Fitting a nanobody to a stress-response A/B barrel protein

The surface this nanobody covers is mostly helical. One helix offers a hydrophobic patch beside a cluster of charged side chains, a second helix extends the patch, and a strand runs along the edge of the site. The target is a bacterial stress-response A/B barrel domain-containing protein, possibly just one domain of it.

Target sequence: MLKHIVMWKLKEFAEGKTKAENALIMKESLERLVGIVPEIISLQVGINEKESDMAYDAVLISTFADAEALARYKVHPEHVKVSDYCKKIRESRTFVDFTE

Starting nanobody (VHH), 125 residues: QVQLVESGGGLVQPGGSLRLSCAASGFTFSEYEMNWVRQPPGKGLEWVSDIGSFGVFTTYADSVEGRFTIIRDNDKKMVYLQMTSLKTEDTAVYYCARGEYVYEGGKLRRVLTYEGQGTQVTVSS

Computed backbone of the complex, before any changes:
């Protein structure tokens, strides 16, 4: 199975909302895709609890059958809506994809 | 106690419009996603629409997209469903439902809570 791990640093203010508000919106919008996007085997968003210069603000931990399933997820219309929002609120994004 | 009270249903001709309301109480409304579901005559429940807790994201069933709009007012603890271009197929009892996520066996699953009596929408010539 393929693990898709993404981390974000978020802007302090974006889309008329604070970082804390945008983190909750991002978590909610990504997690609701589970009932919408059939390729998702599992998906969880965590919000960082301890401030540190090295800490990111949020993490996506997701599982797909393979790279082809991940590719279909990325282009799913409902994911594209969420991805477009994430681009507006993030300062930076990094990821690791691996097979377990 | 979670309470959800639906209203605004009625009899309307095809092509008409209605606005459904849902008054919520007994929980922290602004922390939950809200949904509309419906039960057509002689059929099971059919999901219609949802709206995120901040009102930023909405999703619709294919059968209603472009015709229905879900709206929330967190200050008034209200959810609305603005329905336009109504069809006979939209005839149903409409319920609002609170949405939440539950971890079950390490997987995230969505659960809807239904507490109201619903409001009848009848689309008939």
């Amino acid at each position: 199975m393929l693990k898709h791990i993404v981390m974000w640093k978020l802007k302090e203010f974006a889309e008329g909302k604070t970082k804390a508000e945008n983190a909750l919106i991002m978590k909610e919008s990504l997690e609701r895709l589970v009932g919408i996007v059939p390729e998702i085997i599992s998906l969880q968003v965590g919000i960082n609890e301890k401030e540190s210069d090295m800490a990111y603000d949020a993490v996506l931990i997701s599982t797909f059958a393979d790279a082809e399933a991940l590719a279909r997820y990325k282009v799913h219309p409902e994911h594209v809506k969420v991805s477009d929002y994430c681009k507006k609120i993030r300062e930076s994004r990094t990821f690791v994809d691996f097979t377990e | 106690q979670v309470q959800l009270v639906e209203s605004g249903g009625g009899l309307v001709q095809p092509g008409g419009s209605l606005r459904l309301s849902c008054a919520a109480s007994g929980f922290t409304f602004s922390e939950y996603e809200m949904n509309w579901v419906r039960q057509p005559p002689g059929k099971g429940l059919e999901w219609v629409s949802d709206i995120g807790s901040f009102g930023v994201f909405t999703t619709y069933a294919d059968s209603v997209e472009g015709r229905f709009t879900i709206i929330r007012d967190n200050d008034k603890k209200m959810v609305y469903l603005q329905m336009t271009s109504l069809k006979t197929e939209d005839t149903a009892v409409y319920y609002c439902a609170r949405g939440e996520y539950v971890y079950e066996g390490g997987k995230l699953r969505r659960v809807l809570t239904y507490e109201g009596q619903g409001t009848q929408v009848t689309v008939s010539s």

Residues are numbered sequentially along each chain, without an antibody numbering scheme. All structures and changes in binding described here are computed, and none has been checked by measurement.

At the start, the binder's F54, V56 and F57 gather around target I25. Binder S53 hydrogen-bonds to target E28, and binder D50 forms a salt bridge with target R32. Each mutant is built on and compared with the best design so far, called the baseline.

Q: What happens with E to Q at position 33, G to N at 52 and F to M at 57? Binder E33 pairs with target R32 and lies against E28, while G52 grazes both. Binder F57 rests on target I25, S29, K81, V82 and Y85, with a backbone hydrogen bond to R32.

A: The mutant is predicted to bind far more weakly. No reliable bound structure emerges, so the cause is uncertain, but methionine may be a poor stand-in for a broad aromatic ring.

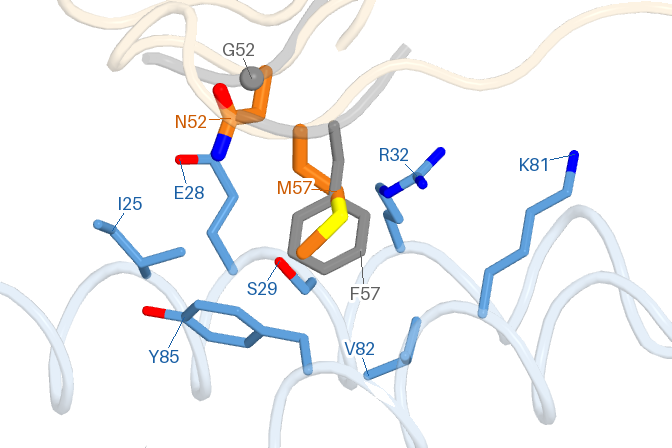
F to M at position 57 and G to N at 52 near target I25, E28, R32 and Y85, with old side chains gray, new ones orange and target residues blue. Each close-up shows one of several predicted models, with close polar atoms joined by dashes; the text follows the consensus of the predictions, so the two can differ.

Q: What about G to N at position 52, F to P at 57 and Y to V at 103? Binder G52 skims the charged cluster, F57 covers the hydrophobic patch, and Y103 hydrogen-bonds to target Q44.

A: This is expected to be a much weaker binder, and its placement is unclear. Losing both rings could be responsible, as could proline's rigidity or crowding at 52.

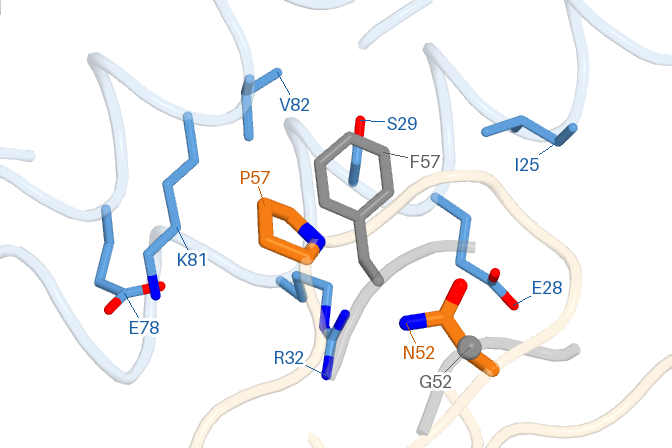
F to P at position 57 and G to N at 52, overlaid on the baseline pose near target I25, E28, R32 and V82.

Q: How does the binder take S to P at position 53, T to V at 58 and L to Y at 108? Its S53 hydrogen-bonds to target E28, its T58 brushes target R32 and K81, and its L108 leans on target E31.

A: Much weaker binding is predicted, with no dependable pose. Proline lacks both serine's hydroxyl and a backbone NH, making it a plausible but unproven culprit.

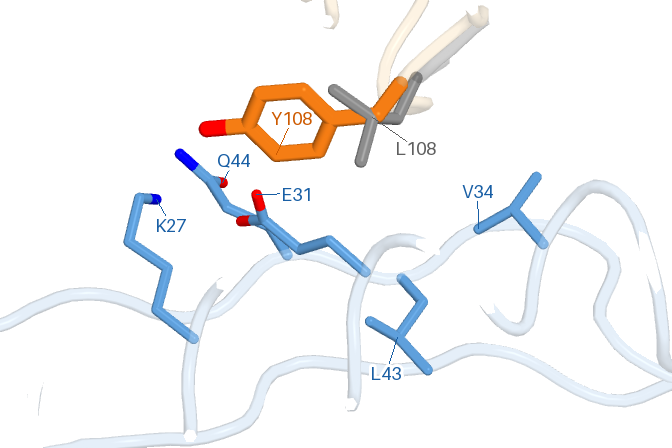
L to Y at position 108, overlaid on the baseline pose near target K27, E31 and V34.

Q: What follows from E to I at position 33 and T to H at 59? Binder E33 makes a salt bridge with target R32 but sits close to the like-charged E28. Binder T59 touches target I36.

A: The mutant is predicted to bind far more tightly and becomes the baseline. Binder I33 rests against target E28, and binder H59 lies against target R32 and hydrogen-bonds to it, though F57 loses touch with target V82. Relief of charge repulsion may outweigh the lost salt bridge, but either substitution could drive the gain.

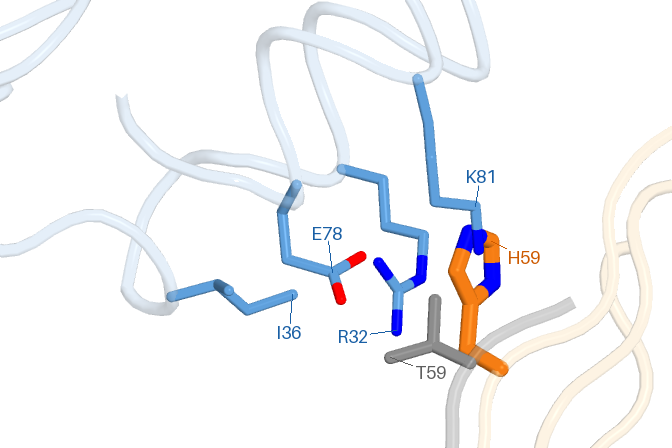
T to H at position 59, with target R32, I36, E78 and K81.

Q: What do F to W at position 54, F to Y at 57 and L to K at 108 do? In this baseline, F54 touches target K17, E21, L24 and I25; F57 touches target I25, S29 and Y85; and L108 touches target E31 and V34.

A: A far weaker binder is expected. It has no trustworthy pose, but perhaps the patch cannot accommodate larger, more polar rings.

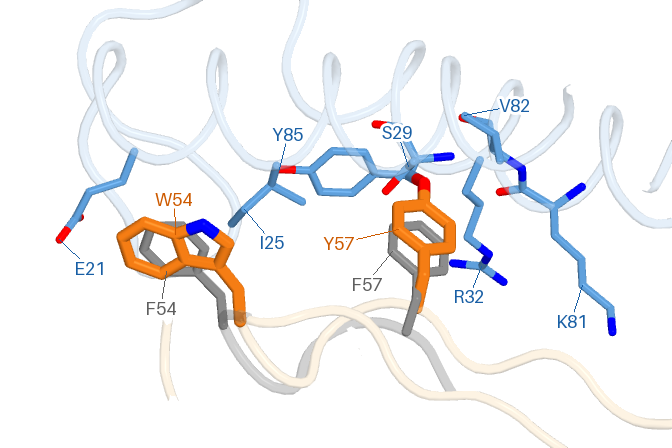
F to Y at position 57 and F to W at 54, with target E21, I25, S29 and Y85.

Q: What about I to V at position 33 and Y to F at 103? Binder I33 contacts target E28, while binder Y103 lies against target Q44 and hydrogen-bonds to it.

A: The mutant is predicted to bind more weakly. Both new side chains keep their partners, but the hydrogen bond to target Q44 goes with the hydroxyl. That loss is a likely contributor, and the shorter valine may also fit less snugly.

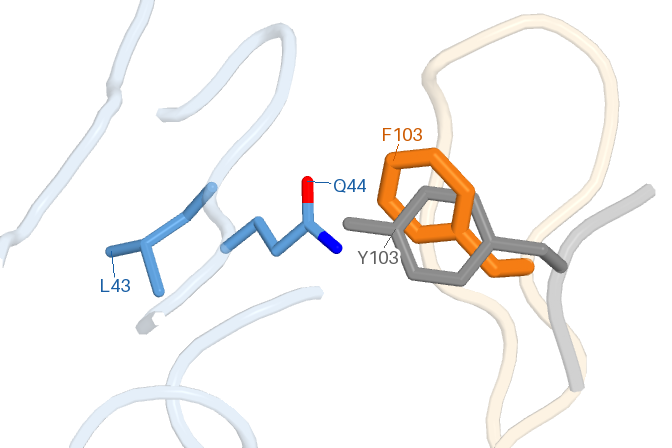
Y to F at position 103, with target L43 and Q44.

Q: What comes of H to T at position 59 and R to K at 109? Binder H59 both contacts and hydrogen-bonds to target R32, while binder R109 has no lasting partner on the target.

A: Weaker binding is predicted. Binder T59 keeps a hydrogen bond to target R32 but rests on E78 instead. Elsewhere, binder I33 and F57 gain contact with target R32 and V82 respectively, and binder R110 no longer sits close to target R32. Since position 109 stays off the target, histidine's fit against R32 probably matters.

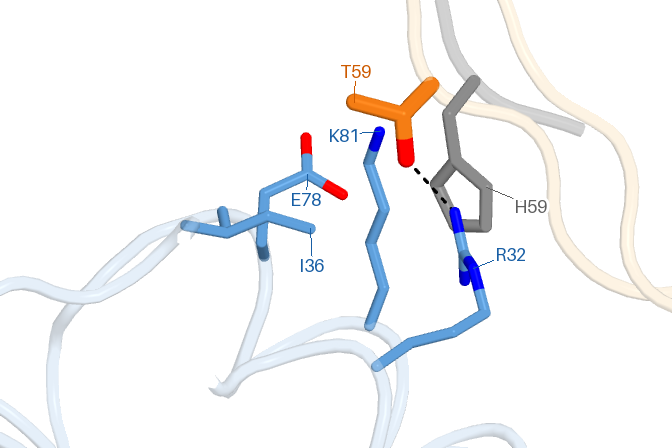
H to T at position 59, with target R32, I36, E78 and K81.

Q: How do Y to F at position 101, K to L at 107 and L to I at 108 fare? Binder Y101 touches target E31 and R32, binder K107 has no steady contact, and binder L108 meets target E31 and V34.

A: This mutant is expected to be a stronger binder, and all three substitutions enter the baseline. F101 also reaches target E28, L107 grazes target I41 and S42, and I108 stays on target E31. Binder V56, F57 and Y103 pick up target Y85, V82 and E31 respectively, suggesting that the whole interface settles more closely.

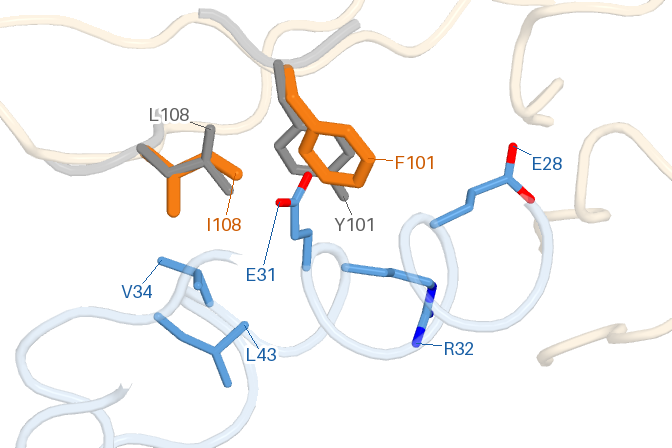
Y to F at position 101 and L to I at 108, with target E28, E31, R32 and V34.

Q: What happens with G to Y at position 52 and F to K at 54? Binder G52 only skims target E28, while binder F54 covers target K17, E21, L24 and I25.

A: It is predicted to bind much more weakly, with no clear bound arrangement. Tyrosine may not fit in glycine's space, and lysine is probably a poor match for the target's hydrophobic L24 and I25.

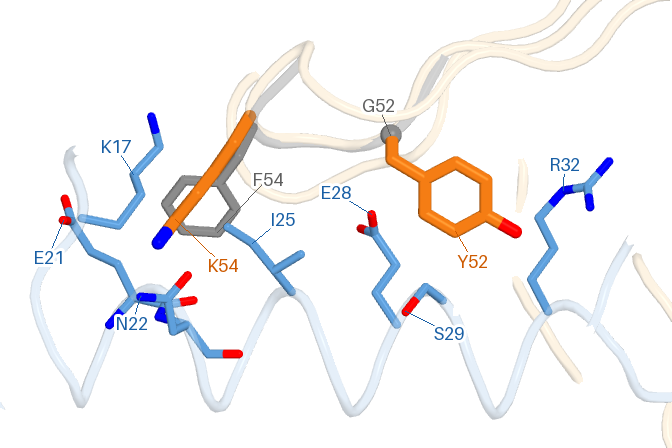
F to K at position 54 and G to Y at 52, overlaid on the baseline pose near target K17, E21, I25 and E28.

Q: What about E to I at position 31, S to H at 53 and R to Q at 110? The binder's own E31 brushes target E28, to which binder S53 hydrogen-bonds. Binder R110 lies against target R32 despite their shared charge.

A: The prediction is a far weaker binder that cannot be placed reliably. Histidine may be too bulky to reproduce serine's hydrogen bonds, although the other substitutions could contribute.

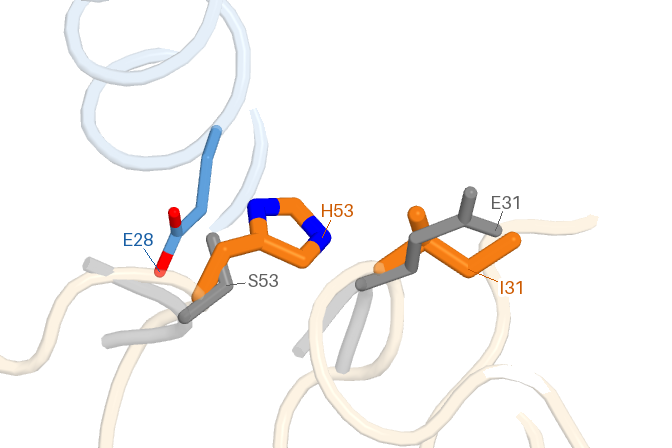
S to H at position 53 and E to I at 31, with target E28.

Q: What do F to W at position 57, L to D at 107 and R to N at 110 do? Binder F57 spans both target helices, L107 grazes the target strand, and R110 rests on target R32.

A: The mutant is predicted to bind far more weakly. W57 hydrogen-bonds to target E28 and touches S29 and R32, but leaves I25, K81, V82 and Y85. D107 and N110 hardly reach the target. Binder H59 trades its hydrogen bond with target R32 for one with E78 and gains contact with I36. The new bonds apparently cannot make up for the lost packing.

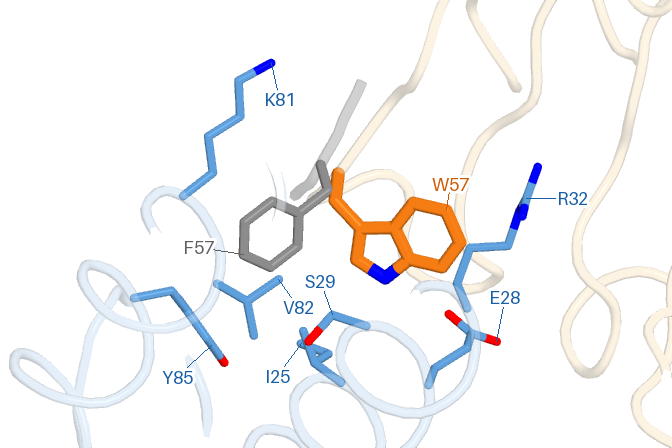
F to W at position 57, with target I25, E28, R32, V82 and Y85.

Q: What follows from D to K at position 50, Y to F at 103 and L to V at 107? Binder D50 pairs with target R32, Y103 now hydrogen-bonds to target E31, and L107 skims target I41 and S42.

A: A much weaker binder is expected, and no dependable pose appears. Turning a salt bridge into repulsion is a likely cause, perhaps compounded by the missing hydroxyl at 103.

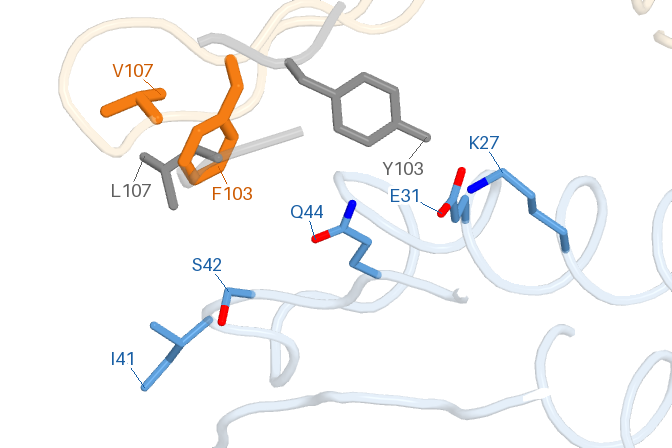
Y to F at position 103 and L to V at 107, overlaid on the baseline pose near target E31, I41, S42 and Q44.

Q: How does the binder take F to T at position 54, H to D at 59 and R to K at 110? Its F54 covers the area around target L24 and I25, while its H59 and R110 both contact target R32.

A: Predicted binding is far weaker, and the new contacts are unresolved. Threonine may be too small to cover the patch, whatever an aspartate might gain near target R32.

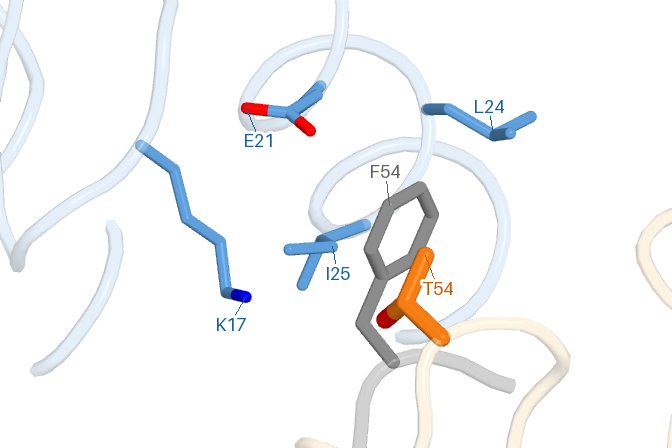
F to T at position 54, with target K17, E21, L24 and I25.

Q: What comes of E to V at position 100, V to I at 102 and V to I at 111? None of these binder residues touches the target consistently.

A: The mutant is predicted to bind more tightly and becomes the baseline. The new side chains make no steady contact either, so contacts do not explain the gain. An effect on loop shape or overall charge is possible.

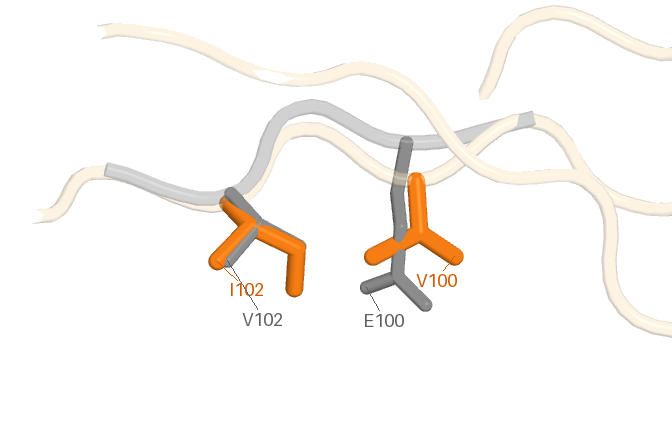
E to V at position 100 and V to I at 102, with no target residue near enough to draw.

Q: What about Y to R at position 32, F to M at 101 and L to Y at 107? Binder Y32 brushes target E28, F101 rests on target E31 and R32, and L107 grazes target S42.

A: This one is expected to be a weaker binder. The new arginine still brushes target E28, M101 keeps the same partners, and Y107 settles against target S42. The contacts offer no clear explanation, though a flat ring at 101 may fit better than flexible methionine.

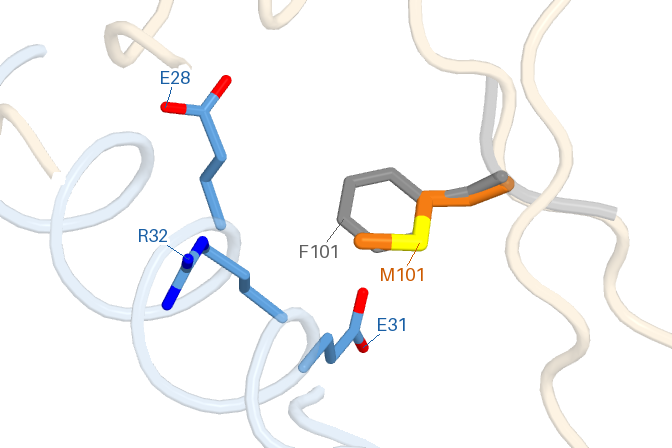
F to M at position 101, with target E28, E31 and R32.

Q: What happens with Y to N at position 32, S to Y at 53 and G to E at 106? Binder Y32 skims target E28, S53 holds that glutamate through backbone and side-chain hydrogen bonds, and G106 just reaches target Q44.

A: The mutant is predicted to bind much more weakly. Y53 touches target L24 and E28 but keeps only the backbone hydrogen bond, and binder N32 and I33 lose contact with E28. Binder E106 gains a salt bridge with target K3, which seemingly cannot offset the disruption around E28.

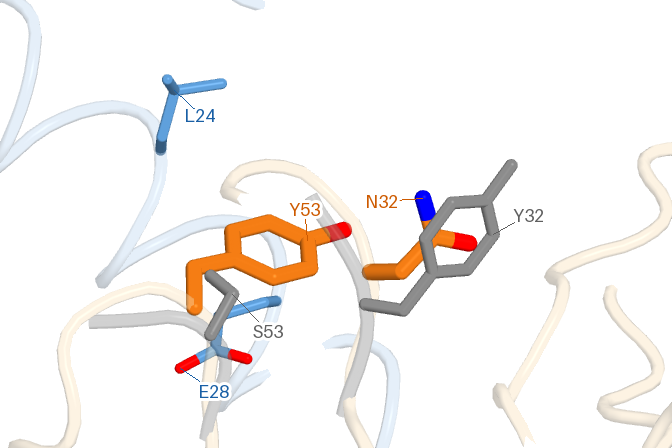
S to Y at position 53 and Y to N at 32, with target L24 and E28.

The best design overall carries E to I at position 33, T to H at 59, E to V at 100, Y to F at 101, V to I at 102, K to L at 107, L to I at 108 and V to I at 111. It is predicted to bind far more tightly than the starting nanobody, with a confidently modelled interface.

Its sequence: QVQLVESGGGLVQPGGSLRLSCAASGFTFSEYIMNWVRQPPGKGLEWVSDIGSFGVFTHYADSVEGRFTIIRDNDKKMVYLQMTSLKTEDTAVYYCARGVFIYEGGLIRRILTYEGQGTQVTVSS

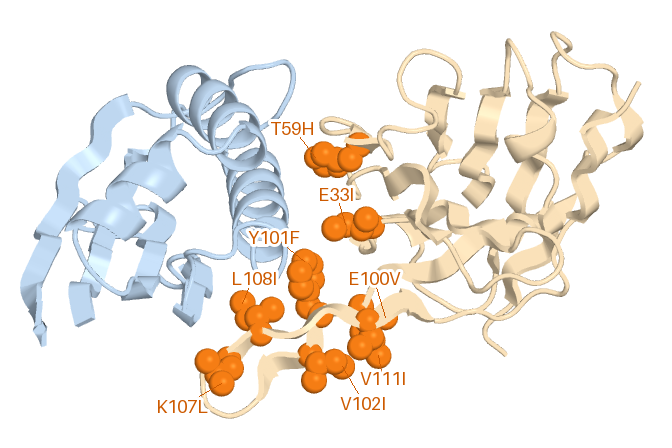
The whole final complex, with the target pale blue, the binder pale orange and side chains that differ from the start as orange spheres.

What does this target want from a binder? Substitutions always come in groups here, so preferences at single positions are inferences. On the hydrophobic patch around target I25 and Y85, the predictions favor phenylalanines at binder positions 54 and 57, with V56 alongside. Beside target E28, they favor a small hydrogen-bonding serine at 53 and an uncharged isoleucine at 33. Around target R32, they favor an acidic D50, a histidine at 59 and a phenylalanine at 101, with binder R110 hydrogen-bonding to the target backbone. At target E31, binder Y103 supplies a hydroxyl and I108 supplies aliphatic packing.

The predictions argue against replacing the phenylalanines at 54 and 57, even with other aromatics, adding bulk at 52 or 53, putting proline at 53 or 57, reversing the charge at 50 or removing the hydroxyl at 103. They favor keeping those anchors while tuning the residues around them, including loop positions that have no steady contact with the target.